# Shaping a nanobody interface with a Sel1 repeat-containing protein

The target is a Sel1 repeat-containing protein: MRQSRRSISSGRARTILLTILLCLGVPALKAQDVQQPASPPSDEQLASAKCISGMEKFLPGEYFYCLAAQSYGENKHRYAEKFFKEAAGWASKPAQYVLGVMALNGDQQPVNRPLALAWFALASERHTPRFQAPYDELKGQLSPAELAKADDYLDSMKKTYADAVAGPRAEQRYGDGVRRLVGAAASGTYCMEGVRDASQLAGVGSMDAGTISSMTSSCVPSQVVVKYVDSKAADVFEGWSGHVSVGAIDVVQ

The starting nanobody, numbered sequentially along its chain: QVQLQESGGGLVQPGSSLRLSCAASGFTFSNHNMHWVRQAPGKGPEWVSIIGGDGSYTNYATSVKGRFSISRDNPSKTLYLQMNSLRPEDSAVYYCARFSPRIFFFAFLEGLFGYRGQGTQVTVSS

Structure prediction before any mutation:
């Protein structure tokens, strides 16, 4: 573990009596703690994933990705692949990336580097660096014949998985779900199985302790669900230029 | 054993240029794609650029495309990054890296580059 760098900031303060306001005597920056990079999740961590039933009415890509990860951690790789493909068809770029890794490693199929490159091409079509790097690495290794095969796979797969096809479908499902929920939001609750307590939704930011404590099962105020779903949608649609939706995409842009 | 050593970082003003170098040893340099990756304080790593083993393939992250240029000299086993029109958001520790032989399903950039050097600090401020 590398160590410390002193952090300051700024700030303040100084003795103000004699000098310009700039903090020439500012204490040296406090060393920042270096966060260890995250290790890959264990099979036990994947298997314990809590997949919120009802999310598929808004963001099926997120829901099926969760089921895929859970199945993978349970060593049910055939089910995991089916769920990753479902998520990929809802424009999940993480799911498309994992399908590429499975093809590259020969998981549930013989090793197929051209197919892996086709999945990585789809996963990187928004130019997100974390997906672009694996695509470029593999592309730099493949022969012209393998690249031609990858193009053939990609041409076929675009019809289902490319953002031009899957993106509008995913956005429409999200918009339809939020529209239904907004119609109910002023008057009620929405029940989402898999939400075992209010803290599962606490990450949406504006929910206060009083609201959280009033939640009693998998049913929460519709307004809380709208905020949670919109927050997730901002991540799901990041980098996609086909903008038409009620809610989070307007906020993210 | 694989060794990578970056150099050429420094403190510069916005709009300036810097050229980073990376000395490689312990492997057949020309057989491997090489990458630049950067990490700003408090953030995860960010992929910057790739160059193929023979130098014929290059690509860049959209945030640096048009401003940065990757190159390599295989006889001297040296990787370069020319950084032009530097911006404050380019401030980071820059690592040259080789792709990990193991690909992680769920740990993207942190797991992708198992071979990297100690890094060189680039700070862009007015």
């Amino acid at each position: 573990m590398r160590q410390s760098r002193r952090s300051i900031s700024s700030g303040r303060a100084r003795t103000i009596l004699l000098t310009i306001l700039l903090c020439l005597g500012v204490p040296a920056l406090k060393a920042q703690d270096v966060q260890q990079p995250a290790s890959p999740p264990s099979d036990e961590q994947l298997a314990s994933a809590k997949c919120i039933s009802g999310m598929e009415k808004f963001l099926p890509g997120e829901y099926f990705y969760c089921l895929a990860a859970q199945s993978y951690g349970e060593n049910k790789h055939r089910y995991a692949e089916k769920f990753f493909k479902e998520a990929a068809g809802w424009a999940s770029k993480p799911a498309q990336y994992v399908l590429g890794v499975m093809a590259l490693n020969g998981d549930q199929q013989p090793v197929n580097r051209p197919l892996a490159l086709a999945w990585f091409a789809l996963a990187s079509e928004r130019h997100t660096p974390r997906f672009q790097a694996p695509y470029d690495e593999l592309k730099g290794q493949l022969s012209p014949a393998e690249l031609a095969k990858a193009d053939d796979y990609l041409d076929s797969m675009k019809k289902t998985y490319a953002d031009a096809v899957a993106g509008p479908r995913a956005e429409q499902r999200y918009g339809d779900g939020v529209r239904r929920l907004v119609g109910a939001a002023a008057s009620g609750t929405y029940c989402m199985e898999g939400v075992r307590d209010a803290s599962q939704l606490a990450g949406v930011g504006s929910m206060d302790a009083g609201t959280i404590s009033s939640m009693t099962s998998s049913c929460v105020p519709s307004q809380v669900v709208v905020k949670y779903v919109d927050s997730k949608a901002a991540d799901v649609f990041e980098g996609w230029s086909g903008h038409v939706s009620v809610g989070a995409i307007d906020v993210v842009q | 054993q694989v060794q990578l050593q970056e150099s050429g970082g420094g403190l510069v003003q916005p709009g300036s240029s810097l050229r980073l170098s990376c000395a490689a040893s312990g492997f057949t340099f020309s057989n491997h794609n090489m990458h630049w990756v950067r990490q700003a304080p408090g953030k995860g790593p960010e992929w910057v650029s790739i160059i193929g083993g023979d130098g014929s393939y290059t690509n860049y992250a959209t945030s640096v495309k048009g401003r940065f240029s990757i190159s390599r000299d295989n006889p001297s086993k040296t990787l370069y990054l020319q950084m032009n029109s530097l911006r404050p958001e380019d401030s980071a520790v820059y690592y040259c890296a080789r792709f990990s032989p193991r690909i992680f399903f769920f740990a993207f950039l942190e797991g992708l580059f198992g071979y990297r050097g100690q890094g060189t600090q680039v700070t862009v401020s007015s």

All structures and binding changes described here are computed predictions, not measurements.

## Contacts across the three CDRs

The first candidate carries H35L in CDR1, where the histidine hydrogen-bonds to target E137. Its predicted grip is far looser than that of its parent, the starting design. No reliable pose emerges, but leucine cannot form that hydrogen bond and probably leaves the carboxylate short of a partner.

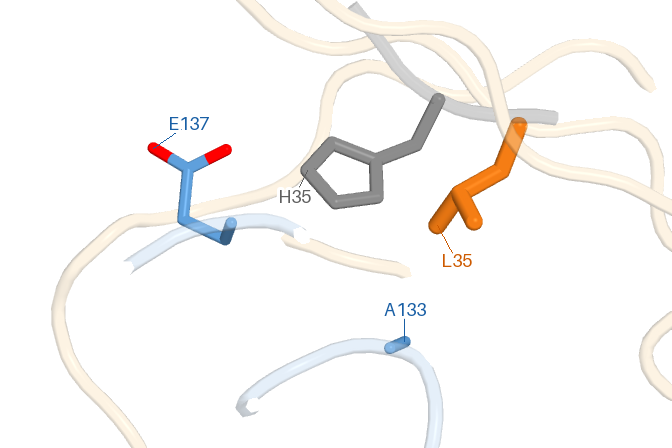
H35L near target A133 and E137, with the old side chain gray, the new one orange and target residues blue. Dashes in these pictures mark polar contacts in a single prediction; the text counts only contacts that most of the models share.

L112K replaces a CDR3 leucine that rests against target P134. Computationally, this candidate binds much less favorably than the parent. Its placement is uncertain; a charged side chain likely suits the nonpolar proline ring poorly.

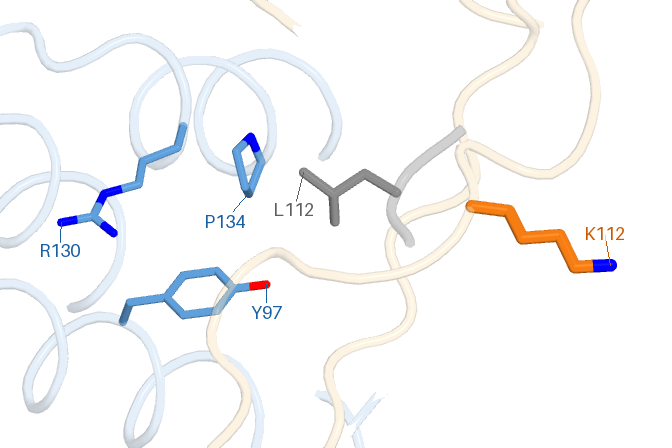
L112K laid onto the parent's pose, with target Y97, R130 and P134.

I103H alters a CDR3 residue that touches target V101 and L104. Set against the parent, its predicted binding is judged worse. The pose shifts, H103 meets target P40 instead, and binder F106 loses target Y65. The more polar histidine seems a poor match for the aliphatic patch.

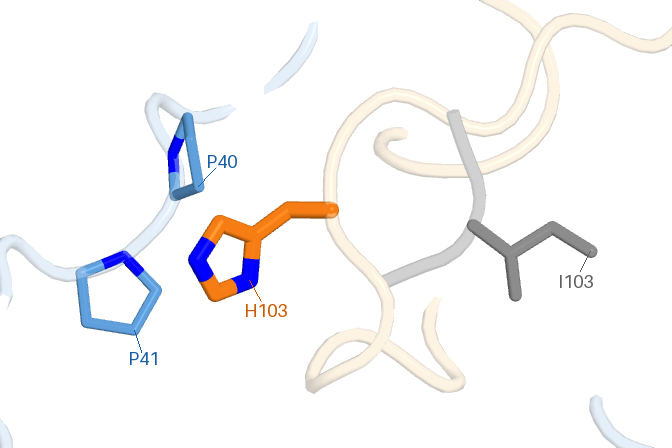
I103H with target P40 and P41, the parent laid onto the new pose.

In CDR2, N59D changes an asparagine that touches and hydrogen-bonds to target D136. The modelled hold is much weaker than before. There is no dependable structure, but the mutation removes a hydrogen-bond donor and plausibly sets two negative charges side by side.

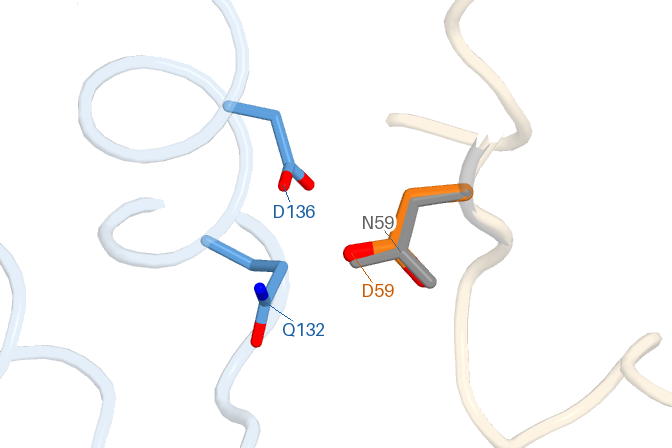
N59D laid onto the parent's pose, with target Q132 and D136.

I103S returns to the isoleucine lying against target V101 and L104. In the computation, it binds unfavorably compared with the parent. The pose is unresolved, though serine and histidine together suggest that this position prefers a hydrophobic side chain.

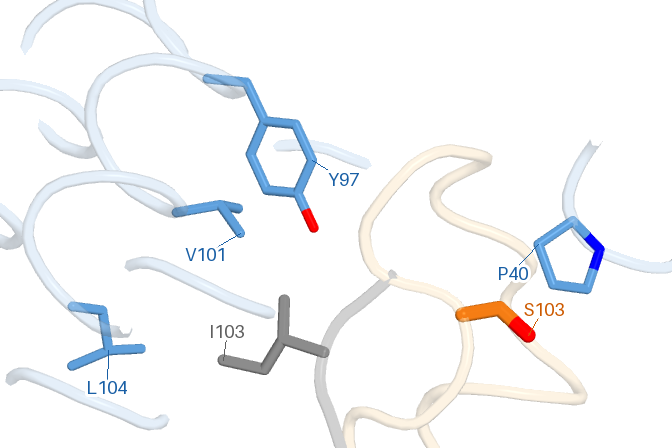
I103S laid onto the parent's pose, with target P40, Y97, V101 and L104.

G111Q adds a side chain at a CDR3 position with no consistent target contact. Its predicted binding is judged better than the starting design's, and it becomes the parent. In a shifted pose, Q111 hydrogen-bonds to the backbone of target A38. Glutamine's reach probably lets it tether this target loop.

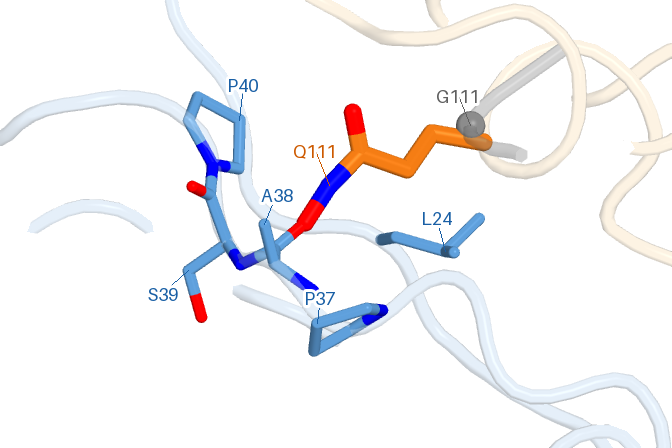
G111Q with target L24 and P37 through P40, the previous parent laid onto the new pose.

## Around the target's P134–G140 helix and N-terminal region

N33V replaces a CDR1 asparagine that hydrogen-bonds to both the backbone and side chain of target E137 and touches target G140. The expected grip is far looser than the parent's. No trustworthy pose results. Valine's side chain can make neither bond, which likely accounts for the loss.

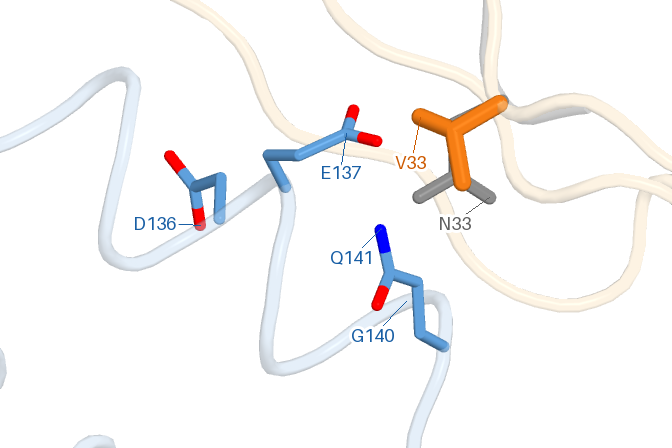
N33V laid onto the parent's pose, with target D136, E137, G140 and Q141.

R102F changes a CDR3 arginine that leans on target L22. Computationally, the candidate binds far less favorably than the parent. It cannot be placed with confidence, and that lone nonpolar contact does not explain so large a drop.

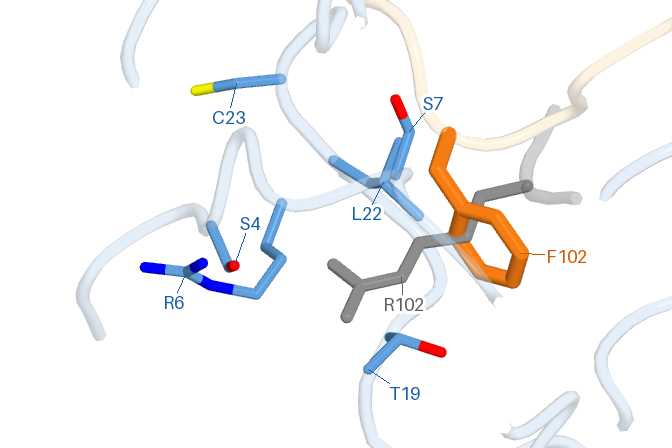
R102F laid onto the parent's pose, with target residues including T19, L22 and C23.

L112R revisits the leucine against target P134. Compared with the parent, its predicted binding is judged much worse. As with lysine, no settled pose appears, supporting the inference that a long, positively charged side chain does not suit this nonpolar contact.

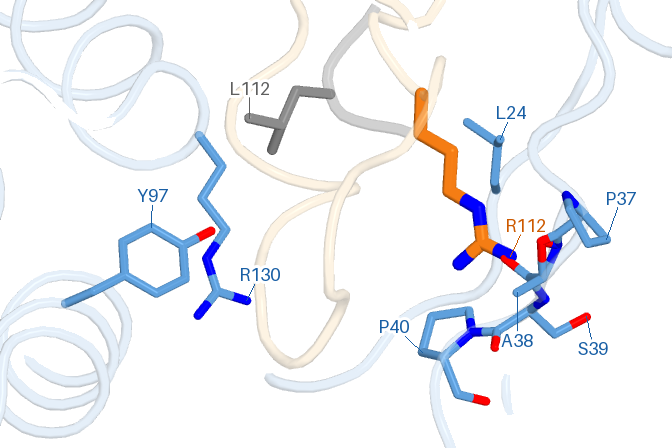
L112R laid onto the parent's pose, with target residues including P40, Y97 and R130.

Y57D replaces a CDR2 tyrosine that hydrogen-bonds to target D136 and lies against target D136, K139 and G140. The modelled hold is far weaker, so the G111Q design remains the parent. With no reliable pose, one can only infer that this parent depends on the tyrosine's contacts or copes poorly with an acid near target D136.

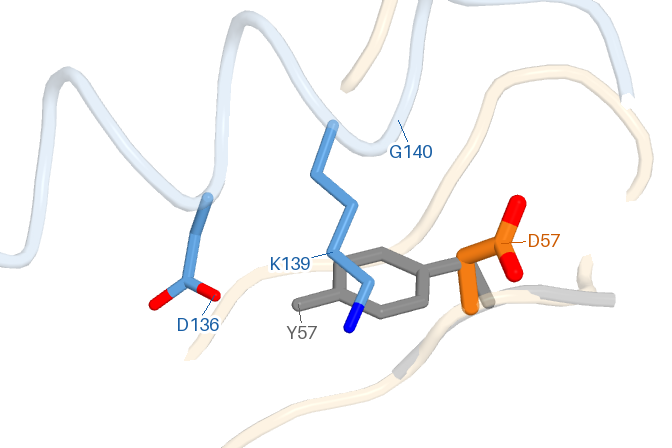
Y57D laid onto the parent's pose, with target D136, K139 and G140.

## The middle of CDR3

F104E changes a phenylalanine that touches target L22 and P40 while its backbone hydrogen-bonds to target Y97. The candidate is computed to bind more favorably than the parent and takes its place. The pose shifts, with E104 keeping the P40 contact and the backbone bond but losing L22. The ring appears dispensable, although the contacts do not explain the gain.

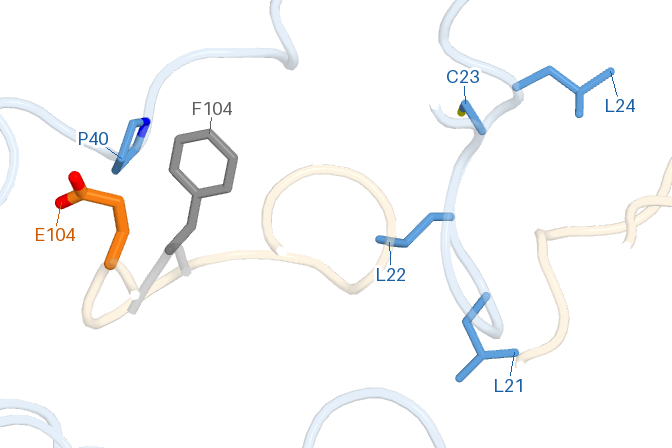
F104E with target L21 through L24 and P40.

Next door, F105P replaces a ring that contacts target Y72, V98, V101, M102 and D107. Its predicted binding is judged better, making F104E/F105P/G111Q the parent. The pose moves again: P105 retains target Y72 and V101, while binder F106 picks up target V98. Proline may stiffen the loop in a shape that seats its neighbor well.

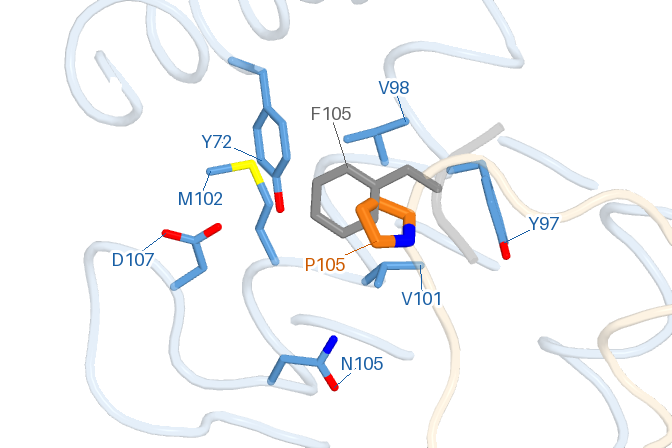
F105P with target residues including Y72, V98, V101, M102 and D107.

## Side chains in CDR2 and CDR3

Y57D is now made in this parent, where the tyrosine still hydrogen-bonds to target D136 and touches target K139 and G140. The predicted grip is about as tight as before, and the mutation is not kept. D57 makes no lasting contact, binder W47 loses target D136, and binder L109 loses target P129. Perhaps the altered CDR3 now holds well enough to absorb a loss that was costly earlier.

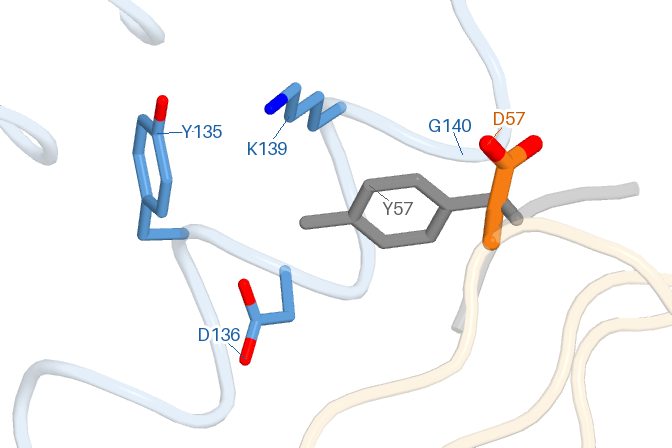
Y57D with target Y135, D136, K139 and G140.

R102S shortens the CDR3 arginine, which in this parent touches target N105. Computationally, it binds comparably to the parent, which stays. The pose shifts and S102 has no regular partner. Arginine seems unnecessary here, so the R102F result may reflect either the aromatic ring or the different parent.

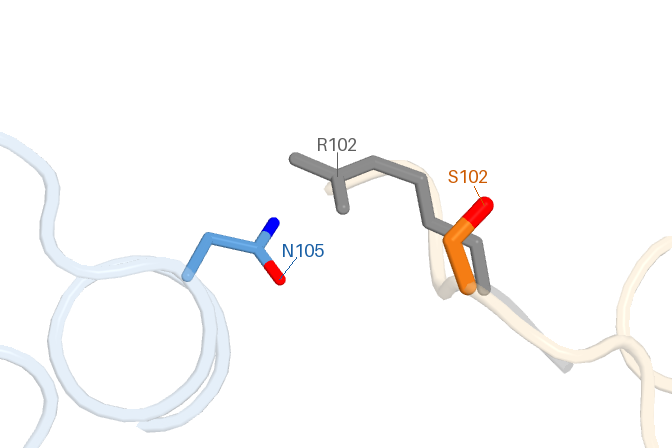
R102S with target N105.

F108S replaces a CDR3 phenylalanine that only grazes target S39 and R130. Against the parent, its predicted binding is judged better, and the mutation is kept. S108 just brushes target R130, and binder I103 loses target V101. These contacts do not account for the gain, though a small polar residue may suit a position where a large ring finds little to cover.

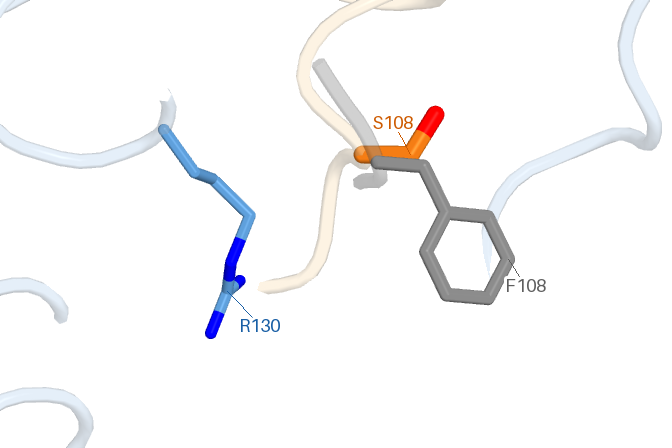
F108S with target R130, the previous parent laid onto the new pose.

## The interface as a whole

The best design carries F104E/F105P/F108S/G111Q and is predicted to bind far better than the start, with a confidently modelled interface: QVQLQESGGGLVQPGSSLRLSCAASGFTFSNHNMHWVRQAPGKGPEWVSIIGGDGSYTNYATSVKGRFSISRDNPSKTLYLQMNSLRPEDSAVYYCARFSPRIEPFASLEQLFGYRGQGTQVTVSS

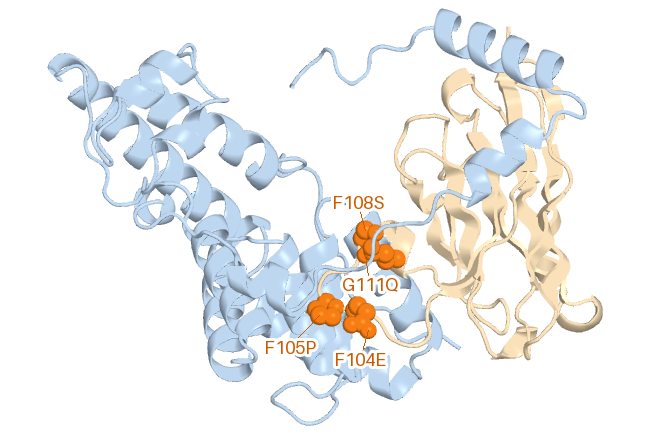
The final complex, with the target pale blue, the binder pale orange and the side chains that differ from the start as orange spheres.

The predictions favor hydrogen-bond donors facing the target's acidic pair: binder N33 and H35 at E137, and binder N59 at D136. Binder Y57 also bonds to target D136, but its importance depends on the rest of the design. Nearby, the nonpolar binder L112 suits target P134. Binder W47, I50 and F99 also line this helix, though no candidate varies them.

In CDR3, the predictions favor hydrophobic I103 against target Y97 and L104, and compact P105 against target Y72, V98 and V101. Binder F106, also never varied, sits among target residues including L46, Y72 and F84, while binder Q111 reaches the backbone of target A38 and S39. At binder positions 104 and 108, glutamate and serine respectively are preferred to phenylalanine.

On these predictions, the binder substitutions to avoid are aliphatic residues at 33 and 35, an acid at 59, polar residues at 103 and positive charge at 112. Phenylalanine at 102 and aspartate at 57 are also risks, since each is very costly in one parent.